Substitutions in a minibinder against a streptococcal YhcH/YjgK/YiaL family protein

The binder covered a largely hydrophobic surface of β-strands and adjoining loops on its target, a YhcH/YjgK/YiaL family protein from Streptococcus. In the starting model, strands of the 92-residue binder paired with target strands, while its helices lay against the side chains. All structures and binding changes were computed by prediction, and none was measured.

Target sequence: KQFILFLINQVENNQFEHHKNYADLHLLIEGHEYSSYGSRIKDEAVAFDEATDIGFVHCHEHYPLLLGYHNFAIFFPGEPHQPNGYASMEEKVRKYLFKILID

Starting binder sequence: QLKIIEAYKSGNGYPLVFNATPELIAAAIIAAGIIIAAQLKDEERKKRIEEEFKKAAEILKKAEENEEIKKLKVGNVIFYSIDSDDDDEDEQ

Predicted structure:
């Protein structure tokens, strides 16, 4: 039996980041990580910053993805996501993050 | 073991998630590059992205016997290695 421990922030940090020009590729090398896809954008949480290509939105729905050994997820521009969920505090997590300029 | 994760439709699509279980990290990186390139319209950009991913995979494969590479840029592809347990002693 296992459960997910959120240190404090999942309820207070209900913000999903998104990009306009870069795609994100998350490839798990060691361990497991929950990475959430956000759906049905509700409104802006933090105004989009053109200089950094980052904005944050609230979403009506979100779906956790359990990423594990040698699989990956790709988030394209316009797709809200929140990578930050530990599957276990005892598990070391290593991942490769690629950012790819689509335009 | 291949596992298909259910995708949810939206106006701009869902994240693409593939449960590839390649035995080699380099093979996974190359496969991801092909998938990303397939989303591009410009044939020259498709070839460049595929080549950039292949180069990144080769560099990272060679680094397996050396100290880890933490950051790498190959053209339009930017790579970061992220470790959840070793973030408190980072030097600036």

Each mutant was compared with the parent sequence, the best binder up to that point. All substitutions were in the binder.

P15E replaced a loop proline that rested against target Tyr37 and Phe75. The mutant was predicted to bind far worse and could not be placed reliably. A charged carboxylate probably suited this aromatic patch poorly, and proline's backbone restraint was also lost.

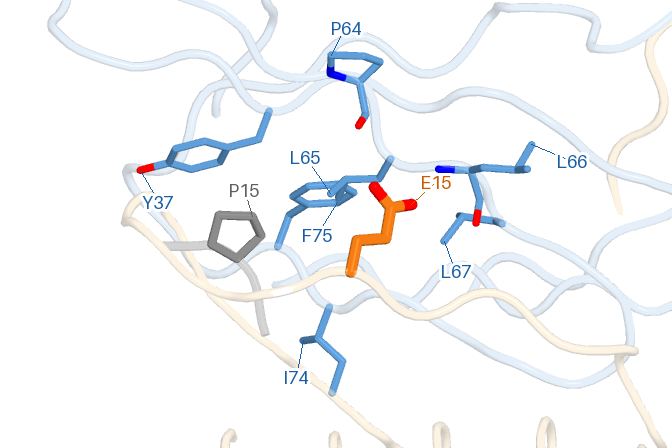
P15E overlaid on the parent pose near target Tyr37, Leu65 and Phe75, with the old side chain gray, the new one orange and target residues blue. Only one of the repeated predictions is pictured each time, with dashes for its possible hydrogen bonds; the discussion ignores those that don't recur across predictions.

D83S removed a strand aspartate that formed a salt bridge with target Lys92 and contacted Arg94. Predicted binding was essentially unchanged. The serine only grazed target Val93 and Arg94, suggesting that the salt bridge had contributed little.

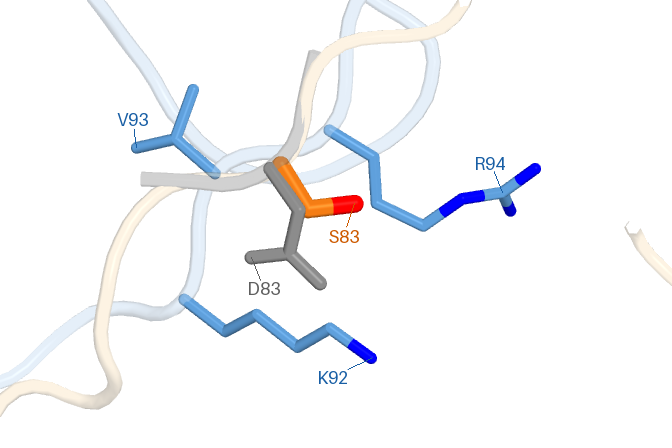
D83S beside target Lys92, Val93 and Arg94.

F53G and Y80D were combined. Helical Phe53 had lain against target Leu25, Phe98 and Ile100, while Tyr80 paired its backbone with target Leu97 and contacted Leu97 and Lys99. Much weaker binding was predicted, with no dependable pose. Losing either aromatic ring could have been responsible, and glycine also tends to destabilize helices.

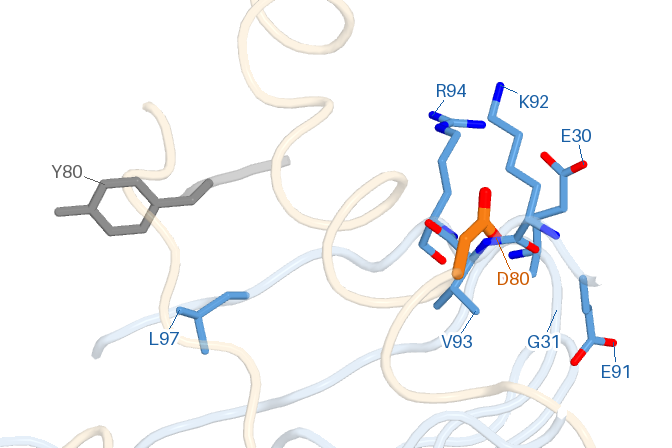
Y80D overlaid on the parent pose near target Arg94 and Leu97.

F79W and Y80F altered neighboring strand residues, the first contacting target Tyr96 and Phe98, the second Leu97 and Lys99. This mutant was predicted to bind far worse, and its position on the target was uncertain. The bulkier indole or the missing hydroxyl may have mattered, but no reliable contacts were available to distinguish them.

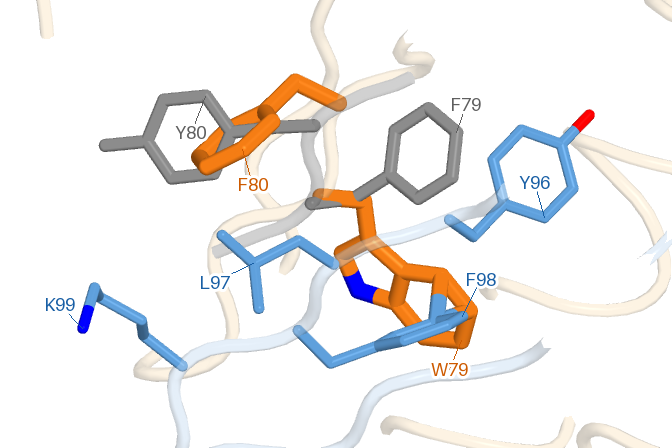
F79W and Y80F along target Tyr96 through Lys99.

P15A and L16I changed the proline beside target Tyr37 and Phe75 and a leucine that touched target Phe76 and paired its backbone with Ile74. Predicted binding fell sharply. Ala15 retained only target Tyr37, and Ile16 lost the backbone hydrogen bond. Either the smaller, less constrained alanine or the β-branched isoleucine may have loosened the strand pairing.

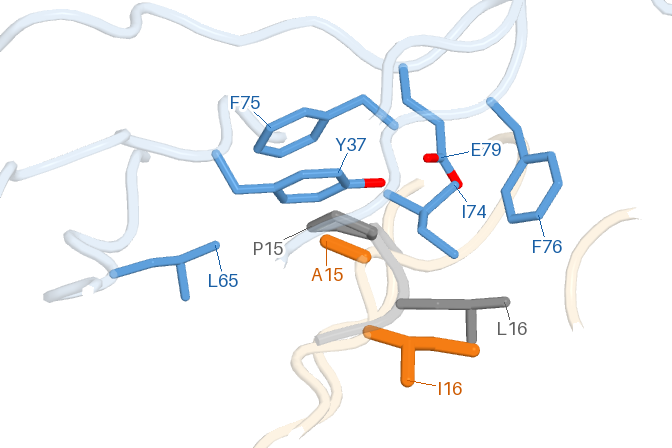
P15A and L16I near target Tyr37, Ile74, Phe75 and Phe76.

R45K exchanged a helical arginine that hydrogen-bonded to the backbone of target Ile102 and touched Asp103. The mutant was predicted to bind better and became the parent sequence. Lys45 bonded instead to the backbone of target Asp103. Its smaller charged tip may have fitted this acidic chain end more easily, although the contacts changed too little to establish a cause.

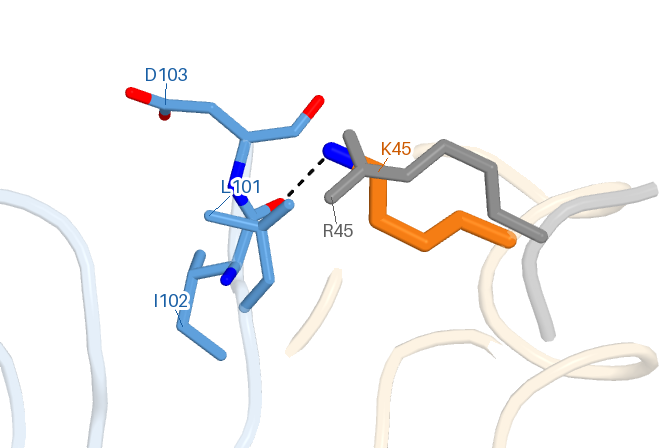
R45K beside target Leu101, Ile102 and Asp103.

I25V and A28K affected a helix in which Ile25 touched target Ile29, His70 and Tyr96, and Ala28 touched target Leu27. The prediction was about level with the parent sequence. In a shifted pose, Val25 lost target His70, while Lys28 kept Leu27 and bonded to the target's Tyr69 backbone. Binder Lys45 lost its hydrogen bond, so gains and losses may have canceled.

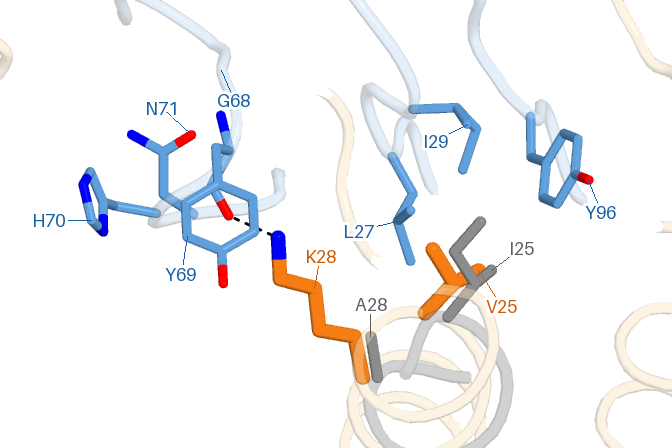
I25V and A28K near target Leu27, Ile29, Tyr69, His70 and Tyr96.

P15D put aspartate in place of the proline, which in this parent contacted target Tyr37. A large loss of binding was predicted. Asp15 had no persistent partner, the pose moved, and binder Ala32 and Phe53 lost target Leu25. Like the earlier replacements, this suggested a need for proline's rigid, nonpolar ring.

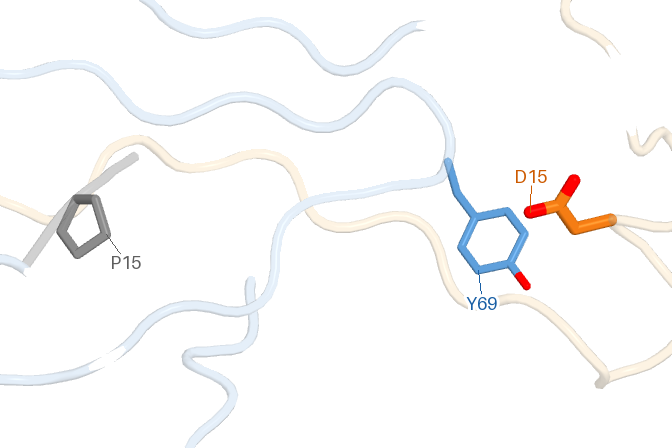
P15D near target Tyr69, with the parent binder overlaid on the mutant pose.

N19F and F79Y replaced an asparagine that brushed target Asn71 and the phenylalanine against target Tyr96 and Phe98. The pair was predicted to bind much worse. Phe19 found no stable contact, and Tyr79 kept the same neighbors. The binder shifted, losing helix contacts with target Leu25, Ile29 and Phe98 while gaining others. Position 79 may have had little room for a larger side chain, but neither substitution there was tested alone.

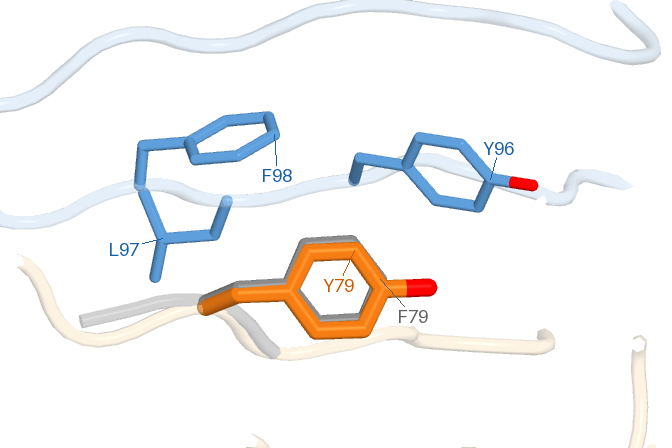
F79Y beside target Tyr96, Leu97 and Phe98.

I25Y and L60Y introduced tyrosines into separate helices. Ile25 had contacted target Ile29, His70 and Tyr96, whereas Leu60 had only skimmed target Tyr96 and Phe98. Better binding was predicted, and both were carried into the parent sequence. The binder repositioned, with Tyr25 against target Leu27 and Phe72, and Tyr60 against Leu27 and Tyr96. The rings plausibly covered this hydrophobic face more fully, though their separate contributions were unresolved.

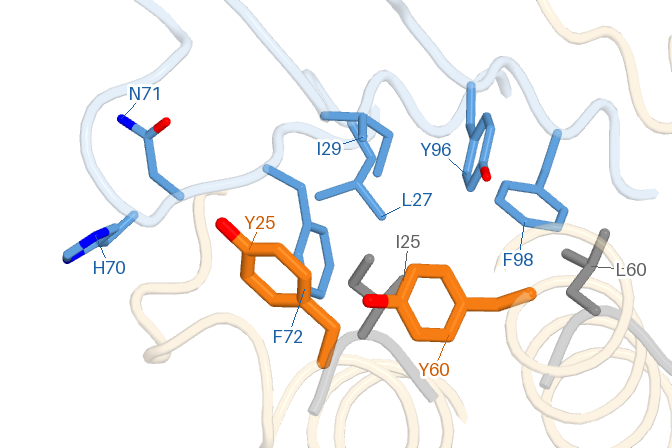
I25Y and L60Y near target Leu27, Phe72 and Tyr96, with the parent binder overlaid on the mutant pose.

E67D shortened a loop glutamate lightly touching target Arg94, and S81F enlarged a strand serine against target Tyr96. The mutant was predicted to bind about as well as its parent. Asp67 remained peripheral, while Phe81 reached target Ile29 and Arg94 as well as Tyr96. Why the added contact brought no benefit was unclear.

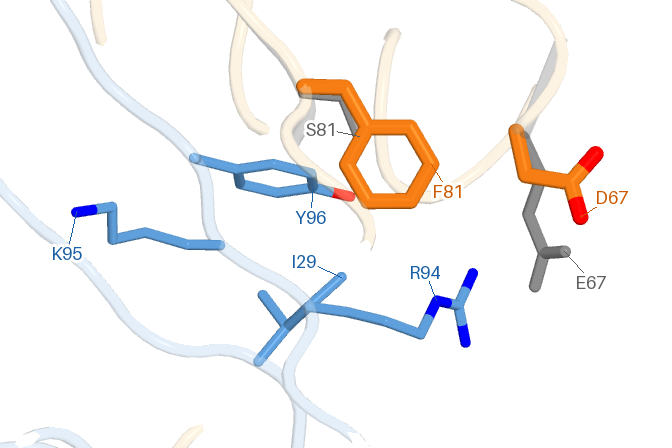
S81F and E67D near target Ile29, Arg94 and Tyr96.

N12S and I36L changed a loop residue grazing target Ser39 and Arg40 and a helical residue against target Phe76. They made no appreciable difference to predicted binding. Ser12 brushed target Tyr37 and Ser39, and Leu36 kept Phe76, consistent with similar side chains serving equally well.

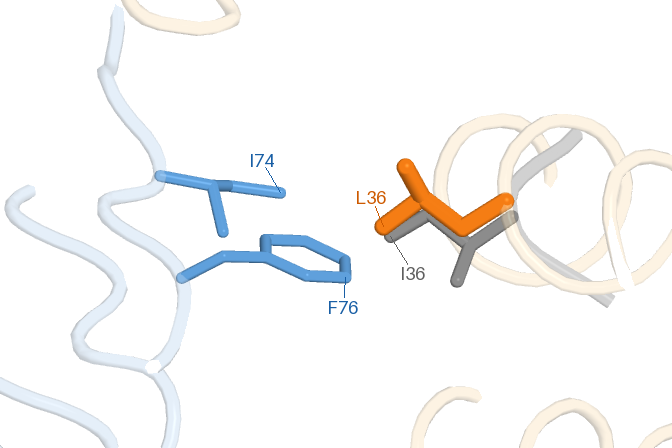
I36L beside target Ile74 and Phe76.

L16Y and I29V replaced a leucine against target Ile74 and Phe76 and an isoleucine against target Leu25 and Phe72. Predicted binding held steady. Tyr16 preserved the backbone bond to target Ile74 and the Phe76 contact, while Val29 kept only target Leu25. Intact strand pairing, with new loop contacts at target Tyr37 and Tyr63, may have offset the lost packing.

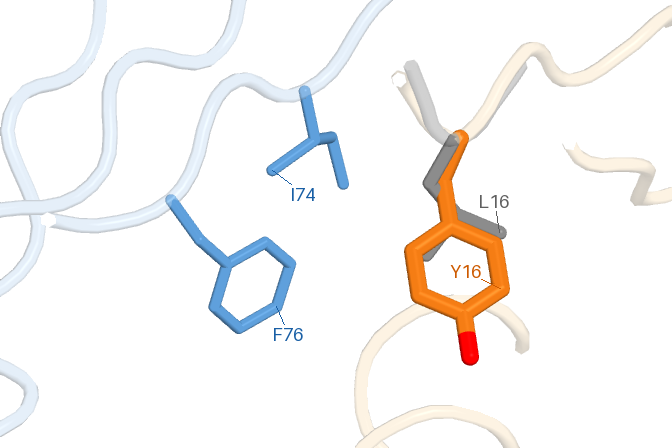
L16Y beside target Ile74 and Phe76.

A28F enlarged the alanine against target Phe72, and K45M replaced the lysine now bonded to the target's Ile102 backbone. This mutant was predicted to bind worse. Phe28 still met target Phe72, but Met45 lost the hydrogen bond and only skimmed target Ile102 and Asp103. Losing a positive hydrogen-bond donor was a plausible cause, although crowding by Phe28 could not be excluded.

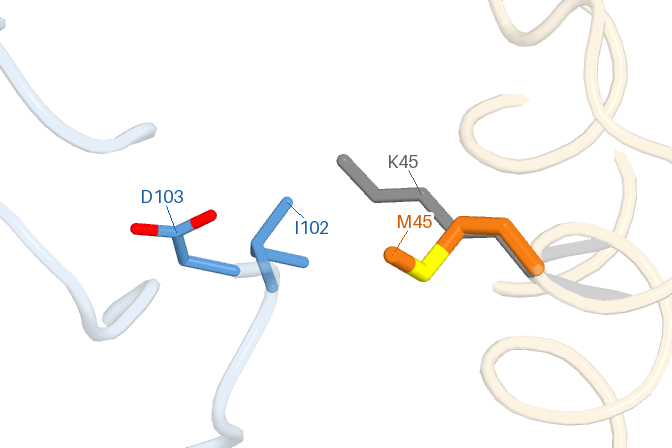
K45M beside target Ile102 and Asp103.

S81A and I82Q altered a serine touching target Tyr96 and an isoleucine that contacted target Leu97 and paired with the Lys95 backbone. Binding was predicted to be similar. Ala81 kept its contact, and Gln82 lost target Leu97 but retained the pairing, which seemed to matter more here than the side chain.

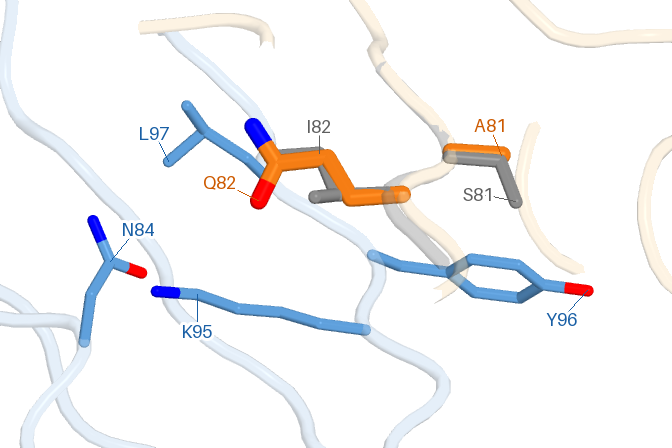
S81A and I82Q near target Lys95, Tyr96 and Leu97.

Y14F removed the hydroxyl from a loop tyrosine loosely touching target Tyr37 and Tyr63. No change in binding was predicted. Phe14 grazed the same residues and target Glu79, so the hydroxyl appeared dispensable.

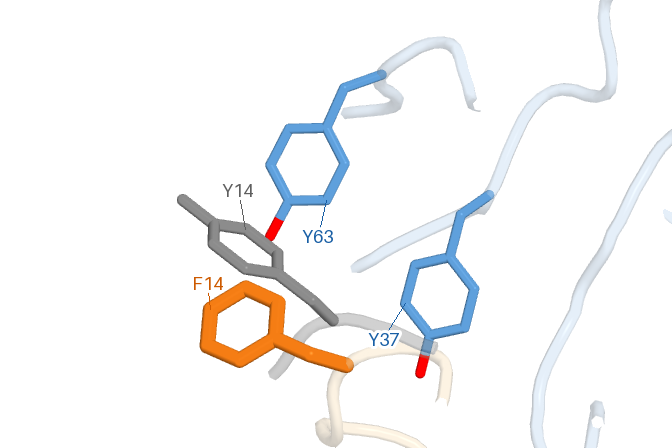
Y14F near target Tyr37 and Tyr63.

The best design carried R45K, I25Y and L60Y. It had a confidently modelled interface and was predicted to bind far better than the starting binder.

Final binder sequence: QLKIIEAYKSGNGYPLVFNATPELYAAAIIAAGIIIAAQLKDEEKKKRIEEEFKKAAEIYKKAEENEEIKKLKVGNVIFYSIDSDDDDEDEQ

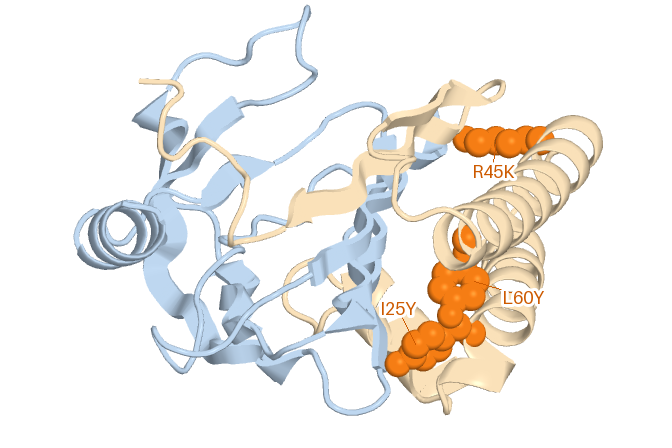
The final complex, with the target pale blue, the binder pale orange and side chains differing from the start as orange spheres.

Overall, the predictions favored a binder that paired its strands with target Phe72 and Ile74 on one side and Lys95 through Leu101 on the other, covering the intervening face with hydrophobic side chains. Preferred binder residues were proline at 15 against target Tyr37 and Phe75, tyrosines at 25 and 60 around target Leu27, and lysine at 45 near the target's chain end. The models also supported retaining the aromatic binder residues Phe53, Phe79 and Tyr80, although these were changed only in combinations.

Binder positions 12, 14, 36, 67 and 81 to 83 tolerated the replacements tried, without predicted gain. The clearest change to avoid was an acidic residue at 15. Paired substitutions also argued, less conclusively, against disrupting the backbone bond at 16, enlarging Phe79 or removing the positive charge at 45.